# Side-chain changes in a minibinder against dephospho-CoA kinase

The site on this bacterial GTP-dependent dephospho-CoA kinase poses a mixed chemical problem. An exposed strand edge offers backbone hydrogen bonds, while the surrounding helices and loops set hydrophobic side chains among charged ones. A binder must cover the nonpolar surface without stranding polar groups.

Target sequence: MRKGEIDREGRLTLPDNLRPQLQQPMGLVLHGDMIEKSIEKNKQNFLITVGDVATKTLLDNGITPTLAIIDNKVERKPYTGLKKYRAQLAKSKKVTSGPGYISREAMQALKVRPFKGVIEVNGEEDLLALPAIAYAPLGSVVYYGQPPIAAWACGPILEGLVEIAVTDESKKNAQELLEQFL

Starting 68-residue binder: GISAERVVRYLLRQARTGFTVDEEIIRRVERAVEEALRRGAPAVQATLTDEDGDEATLAVPLVFLLSR

Structure prediction before any mutation:
């Protein structure tokens, strides 16, 4: 069986050897005013947010994401920061996915066209950045929150917002990682 | 192998923030590549600052650079 194929329960499970790779940011981590600059520059693009903090960040800047993937939690605790944006987020598709796997229904929701709306995740949504990049239109920009990393081989990474342009390269990178799921 | 040129090309294709890639950014990336290679690090990491003093951190796992 090829790695990355959906298992008998229709899900892709994160193998332990990939976990350190996925803890690394996959792009440019924006800090402070650079976040607002990025959002303003990209406001005409298809914008995808993964996570409640990234979604709130765009909405606070007056930008509704084309696709928002949320779970109403931050660091596994309930998060109410999106309540004031209920109208922008009202029609959601609800899926169950994670922790530690991507479900068939989450994969299918990210294949639905047009590529837009709100996906509300029961579980953990962080792994969904990978299929979001893999399936998004070329020219999209994916944003997700980066928690601080205190130390690792290259030095610490401060908390910020990751920006990923959806290109042939980033789609291929995401697809290759997904193929290693069990 | 990994060269600063490949990392700069990756940065140019990924960045949507309005960074102007000038000679100073290229030199910072060159030093980050040299540091990653010398230490045997799993990623290239560099802090970039624009003319306004605003910061971003480039972080590129080497697996993304080697698969090409």
């Amino acid at each position: 069986m090829r790695k990355g194929e959906i298992d008998r329960e229709g899900r892709l499970t994160l193998p332990d050897n990939l976990r350190p790779q996925l803890q690394q940011p996959m792009g440019l981590v924006l800090h402070g005013d650079m976040i607002e600059k990025s959002i303003e520059k990209n406001k005409q693009n298809f914008l995808i947010t993964v996570g409640d903090v990234a979604t709130k960040t765009l909405l606070d800047n007056g930008i509704t994401p084309t696709l928002a993937i949320i779970d109403n939690k931050v660091e596994r605790k309930p998060y109410t920061g999106l309540k004031k944006y209920r109208a922008q987020l009202a029609k959601s598709k609800k899926v169950t996915s994670g922790p530690g796997y991507i479900s068939r229904e989450a994969m299918q929701a990210l294949k639905v066209r047009p590529f837009k709306g709100v996906i509300e995740v029961n579980g953990e949504e962080d792994l969904l950045a990978l299929p979001a990049i893999a399936y998004a239109p070329l020219g999209s920009v994916v944003y997700y929150g980066q928690p601080p990393i205190a130390a690792w081989a290259c030095g610490p990474i401060l908390e910020g917002l990751v920006e990923i342009a959806v290109t042939d390269e980033s789609k291929k990178n995401a697809q290759e990682l997904l193929e290693q799921f069990l | 192998g990994i060269s600063a040129e490949r990392v700069v090309r990756y940065l140019l294709r990924q960045a949507r923030t309005g960074f102007t890639v000038d000679e100073e950014i290229i030199r910072r990336v060159e030093r980050a590549v040299e540091e990653a290679l010398r230490r045997g690090a799993p990623a290239v990491q560099a802090t970039l600052t624009d003319e306004d003093g605003d910061e971003a951190t480039l972080a590129v796992p080497l697996v993304f650079l080697l698969s090409r």

All structures and binding changes described here were computed from predicted interfaces, and none was measured. Each variant was made from, and compared with, the best design up to that point, called the working design. Mutations always refer to the binder.

## 1. Q45R

Gln45, in the binder's first strand, lay against target Cys154 and Ile157 and hydrogen-bonded to the Pro156 backbone. The calculation strongly favored arginine, and this variant became the working design. Arg45 kept those contacts and added hydrogen bonds to target Gln24 and the backbone of Cys154 and Gly155. Its long reach and multiple donors probably suit the loop's exposed carbonyls.

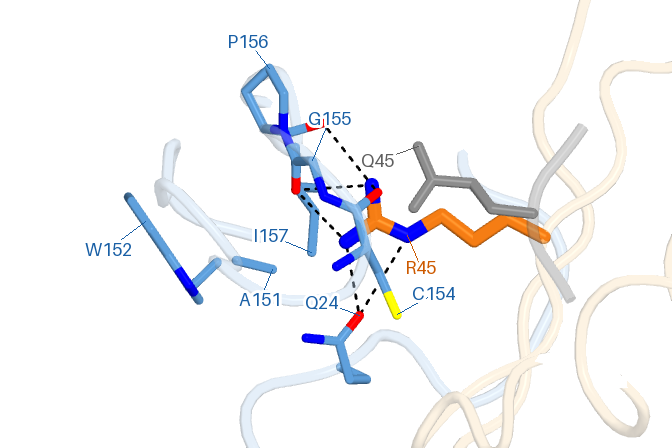
Q45R beside target Gln24 and Cys154 to Ile157, with the old side chain gray, the new one orange and target residues blue. Here and below, any dashes link polar atoms that lie close in one sampled model; the text follows the consensus of the predictions, so the two can differ.

## 2. F64A

Phe64, in the binder's C-terminal loop, rested on target Met26, Ser170, Asn173 and Ala174. Its truncation was heavily disfavored and was discarded. Ala64 made no stable contact, the binder shifted, and its first helix lost contacts with target Ala165, Thr167 and Ser170. The ring may have helped hold this particular design in place.

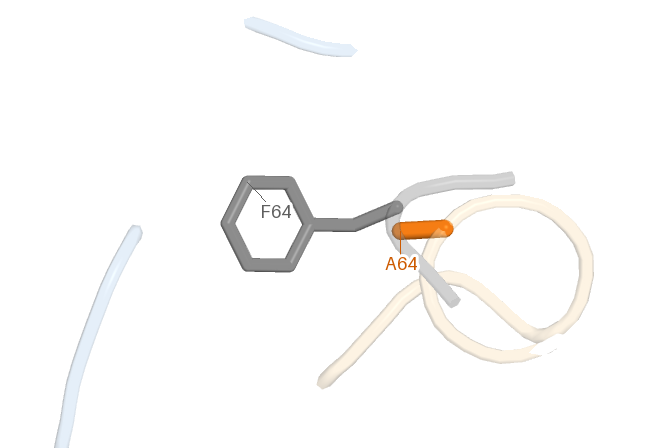
F64A, with the old binder laid onto the new pose and no target residue close enough to be drawn.

## 3. G18L

Gly18, at the end of the binder's first helix, only grazed target Leu28, Met34, Lys41 and Glu163. Leucine was favored by the calculation and was carried forward. It nestled against target Leu28, Met34, Lys37 and Ser38, probably covering a largely nonpolar patch that glycine had left open.

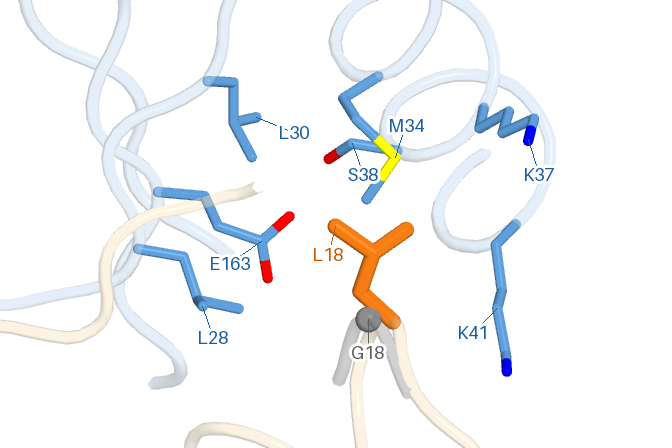
G18L among target Leu28, Met34, Lys37 and Ser38.

## 4. A43L/T57V/A59R/L66F

Binder Ala43 touched target Gln24, and Leu66 brushed Glu176. In the binder's second strand, Thr57 and Ala59 paired with the backbone of target Val29 and Gly27, and Ala59 also met Pro25. The calculation disfavored the set, which was dropped.

Strand pairing survived and Phe66 found no steady partner. Leu43 extended to target Trp152 and Cys154, and Arg59 to Ile157, while binder Arg45 lost its contact with Gln24 and its packing on Cys154. Crowding around Arg45 is plausible, though no single mutation can be blamed.

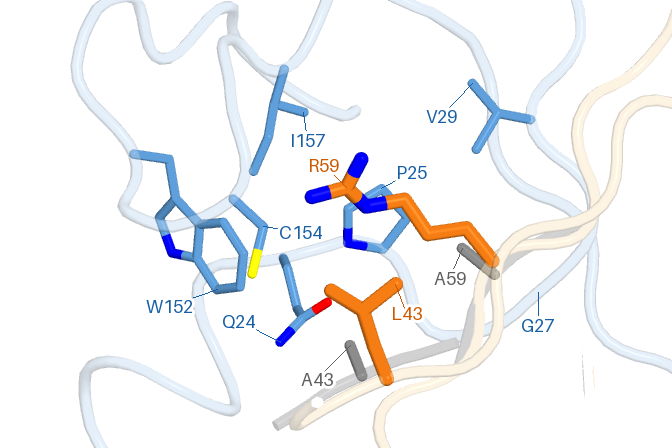
A59R and A43L near target Gln24, Pro25, Trp152, Cys154 and Ile157.

## 5. F64A

In the design containing Leu18, binder Phe64 contacted target Ile164 as well as Met26, Ser170, Asn173 and Ala174. Alanine left the calculated binding essentially unchanged and was not adopted. Ala64 touched target Leu177, and binder Arg6 gained a salt bridge to Glu176. The contrast with variant 2 suggests that anchoring by Leu18 made the ring dispensable.

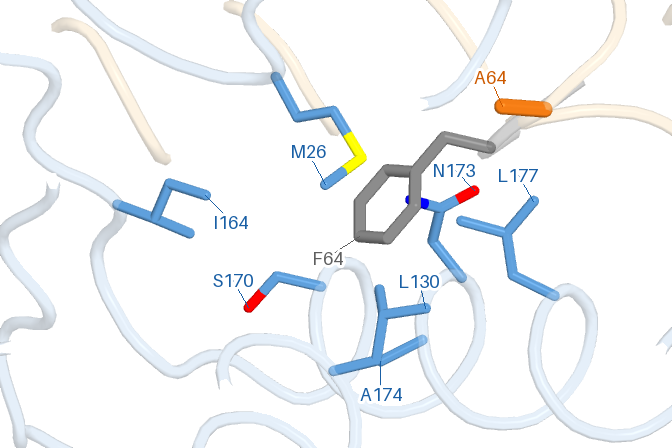
F64A near target Met26, Ile164, Asn173 and Leu177.

## 6. A43K/R45M/A56N/F64H

Binder Ala43 touched target Gln24, Arg45 bonded to Gln24 and the Cys154 loop, Ala56 skimmed Leu28 to Leu30 and Met34, and Phe64 lay between Met26 and the Asn173 helix. This combination was strongly disfavored and set aside.

Met45 had no lasting contact and Lys43 scarcely reached the loop. Asn56 met target Met34, while His64 moved to the backbone of Gln21, Gln24 and Pro25. Given variant 1, losing the arginine probably contributed, although its effect was not separated from the others.

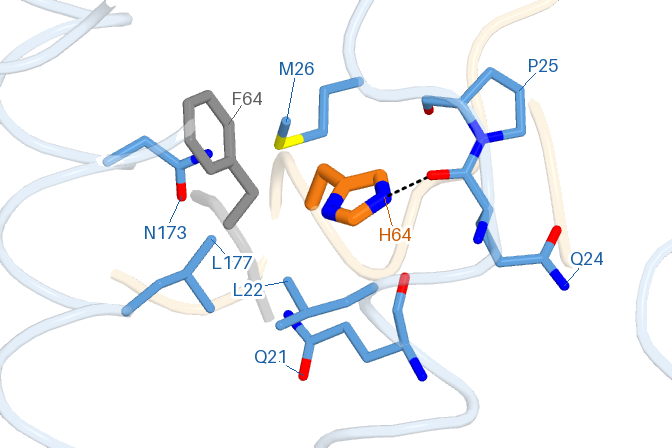
F64H near target Gln21, Gln24, Pro25 and Met26.

## 7. R13N/A43Y/L58M/F64Q

Binder Arg13 lay on target Thr167, Ala43 on Gln24, Leu58 on Leu28, and Phe64 on Met26 and the Asn173 helix. The variant was disfavored by the calculation, so the working design stood.

Asn13 hydrogen-bonded to target Glu169, Met58 stayed on Leu28, and Gln64 reached Leu177 and Gln180. Tyr43 covered target Ala153 and Cys154, while binder Pro42 left Cys154 and Arg45 lost its bond to Gln24. Bulk at position 43 may have disturbed its neighbors, but this was not isolated.

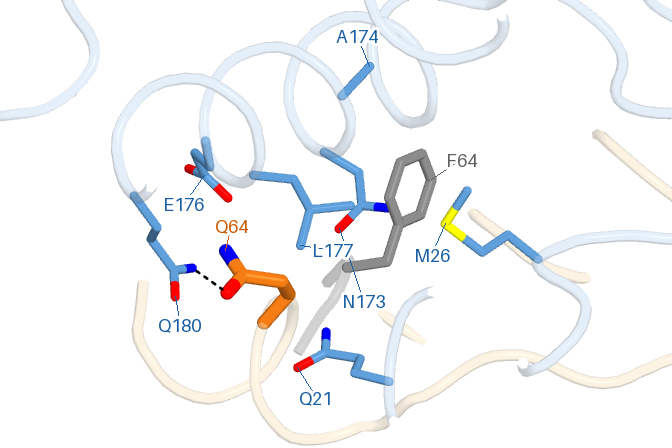
F64Q near target Met26, Asn173, Leu177 and Gln180.

## 8. P42I

Pro42, in the loop before the binder's first strand, contacted target Ala153 and Cys154. The calculation was indifferent to isoleucine, and proline was retained. Ile42 leaned on target Gln21 instead, apparently trading one peripheral contact for another.

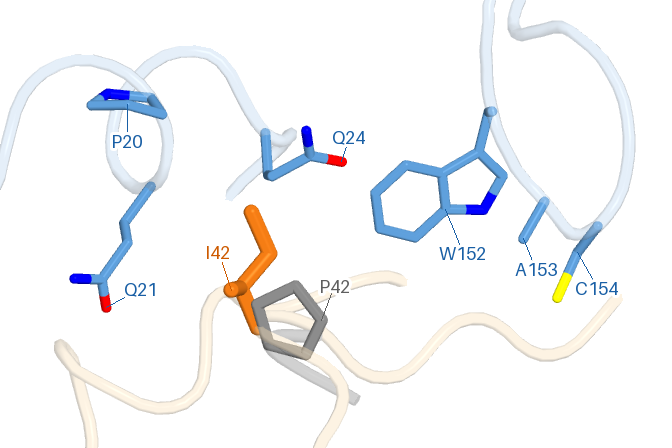
P42I near target Gln21, Ala153 and Cys154.

## 9. T17N/F19S/A59L/L66M

Binder Thr17 hydrogen-bonded to target Glu163, Phe19 covered Leu28 and Met34, Ala59 sat on Pro25, and Leu66 grazed Glu176. Together the mutations were disfavored by a wide margin and were not kept.

Asn17 held Glu163 and added target Lys41 and Asn42, but Ser19 left the nonpolar patch and Met66 had no stable partner. Leu59 spread to target Gln24 and Ile157, and binder Arg45 again lost its bond to Gln24. Both the missing ring and crowding from position 59 could have contributed.

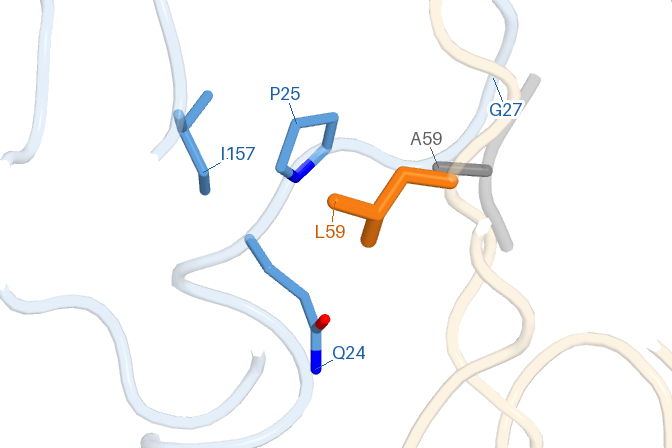
A59L beside target Gln24, Pro25, Gly27 and Ile157.

## 10. T57I/A59S/F64A/L65F

Binder Thr57 and Ala59 paired with the target strand, with Ala59 also on Pro25. Phe64 occupied its site beside target Met26, and Leu65 barely reached Asn173. The calculation favored this variant, which became the working design.

With strand pairing intact, Ile57 added packing on target Val29 and Ile157, and Ser59 hydrogen-bonded to the Pro25 backbone. Ala64 touched target Asn173 and Leu177, and Phe65 lay on Asn173. Binder Arg6 and Arg9 gained salt bridges to Glu176 and Glu169, respectively. Because F64A alone had been neutral in this background, the gain probably required some of the other mutations.

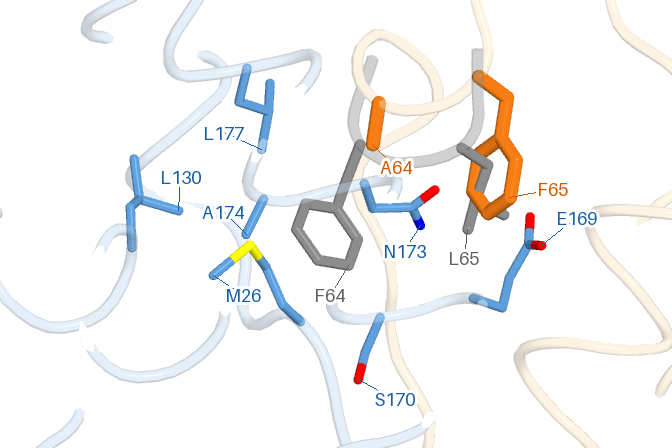
F64A and L65F near target Met26, Asn173 and Leu177.

## 11. L58I

Leu58, in the binder's second strand, rested on target Leu28. Its isomer was neither favored nor disfavored, and leucine stayed. Ile58 made the same contact, suggesting that either branching pattern fits.

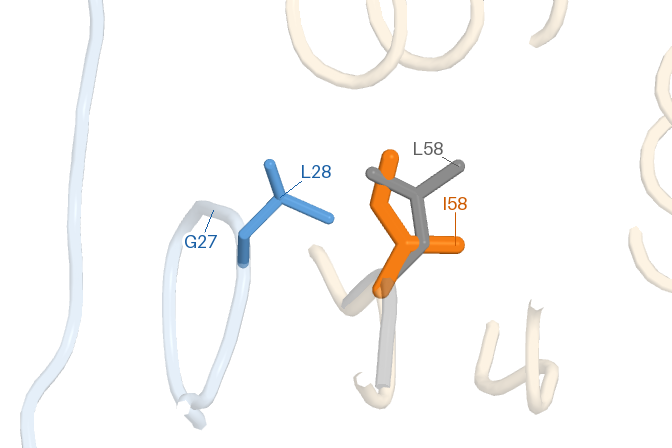
L58I beside target Gly27 and Leu28.

## 12. S59K

Binder Ser59 touched target Pro25, bonded to its backbone and paired with Gly27. Lysine was disfavored by the calculation and was not carried forward. Lys59 gave up the Pro25 hydrogen bond, reached target Ile157 and bonded to Gln24. Meanwhile, binder Arg45 lost its bond to Gln24 and its packing on Cys154. With variants 4 and 9, this suggests that long side chains here intrude on the space Arg45 uses.

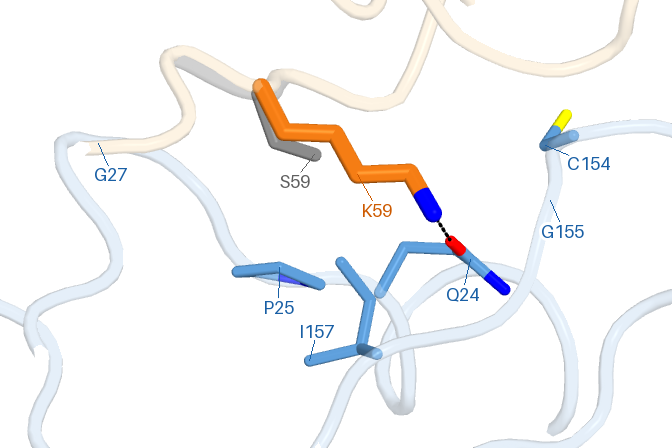
S59K near target Gln24, Pro25, Cys154 and Ile157.

## 13. E55S

Glu55, in the binder's second strand, made only glancing contact with target Met34. Serine made no appreciable difference to the calculation and was not adopted. It remained just as marginal, consistent with a position that contributes little.

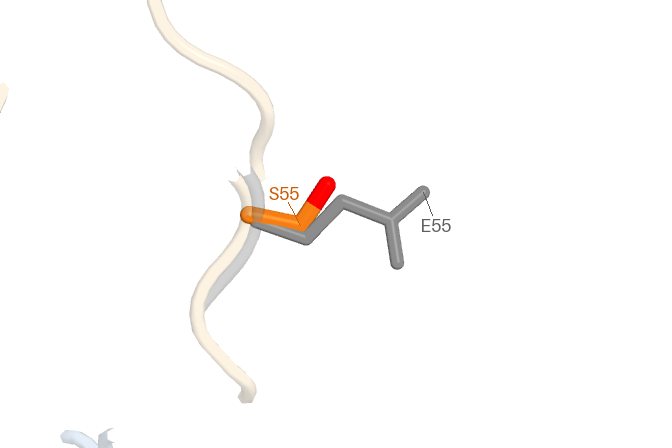
E55S, with no target residue close enough to be drawn.

## 14. R6D/R9I/D54M/V63L

Binder Arg6, Arg9 and Asp54 formed salt bridges with target Glu176, Glu169 and Lys37, respectively. Arg6 also lay near the like-charged Lys172, and Asp54 near Asp33. Binder Val63 touched target Leu18 and Gln21. On balance the calculation had no preference, and the working design was unchanged.

Asp6 lost contact, Ile9 lay on target Glu169, Met54 covered Asp33 and Met34, and Leu63 additionally reached Leu177 and Gln180. Added packing and relieved repulsion may have offset the lost salt bridges.

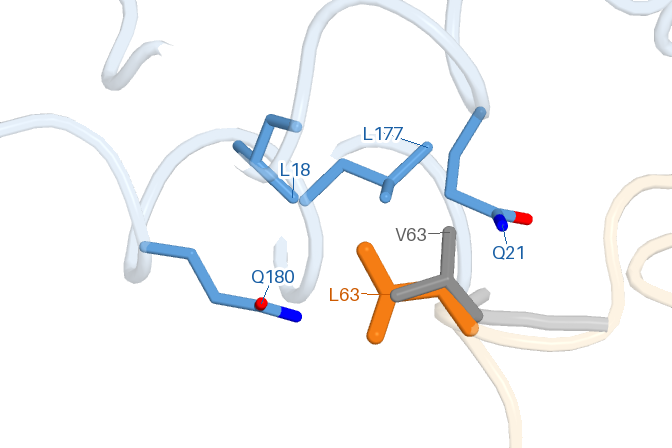
V63L among target Leu18, Gln21, Leu177 and Gln180.

## 15. D50Q

Asp50, in the binder's first strand, formed a salt bridge with target Lys37. Glutamine was about neutral in the calculation, and aspartate was kept. Gln50 made no steady contact and binder Asp52 also lost its bridge, but Asp54 stayed with Lys37, perhaps making the other acids redundant.

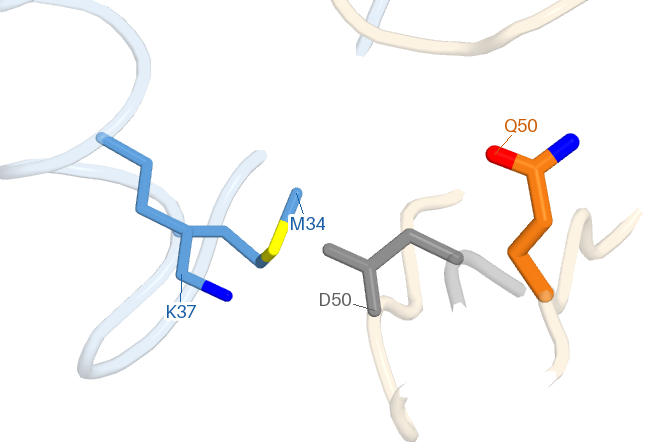
D50Q near target Met34 and Lys37.

## What the predictions favor at this site

The best design overall was variant 10, carrying G18L/Q45R/T57I/A59S/F64A/L65F. The calculation strongly favored it over the starting binder, and its interface was predicted with confidence.

Final sequence: GISAERVVRYLLRQARTLFTVDEEIIRRVERAVEEALRRGAPAVRATLTDEDGDEAILSVPLVAFLSR

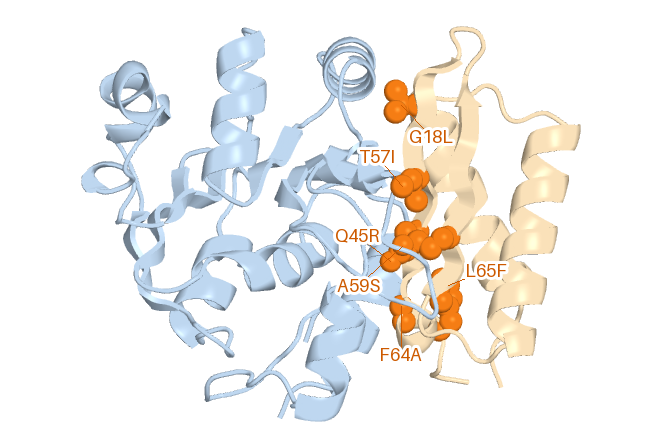
The final complex, with the target pale blue, the binder pale orange and side chains that differ from the start as orange spheres.

The predictions favored a binder strand, residues 57 to 60, paired with the target backbone from Pro25 to Val29 and flanked by side-chain anchors. The clearest anchors were arginine at binder position 45, donating hydrogen bonds to target Gln24 and the Cys154 loop, and leucine at 18, covering target Leu28 and Met34. Binder Phe19 and an aliphatic residue at 58 shared that nonpolar patch. Isoleucine at 57, serine at 59 and phenylalanine at 65 were supported only as a group, alongside alanine at 64.

Binder positions 42, 50 and 55 tolerated the substitutions tried, and peripheral salt bridges appeared exchangeable. The predictions argued against long side chains at 59 and against removing Phe64 from a design lacking Leu18. Less directly, they also argued against bulk at 43 and against replacing Phe19 or Arg45. New contacts near target Gln24 and Cys154 tended to be a poor trade when they displaced that arginine.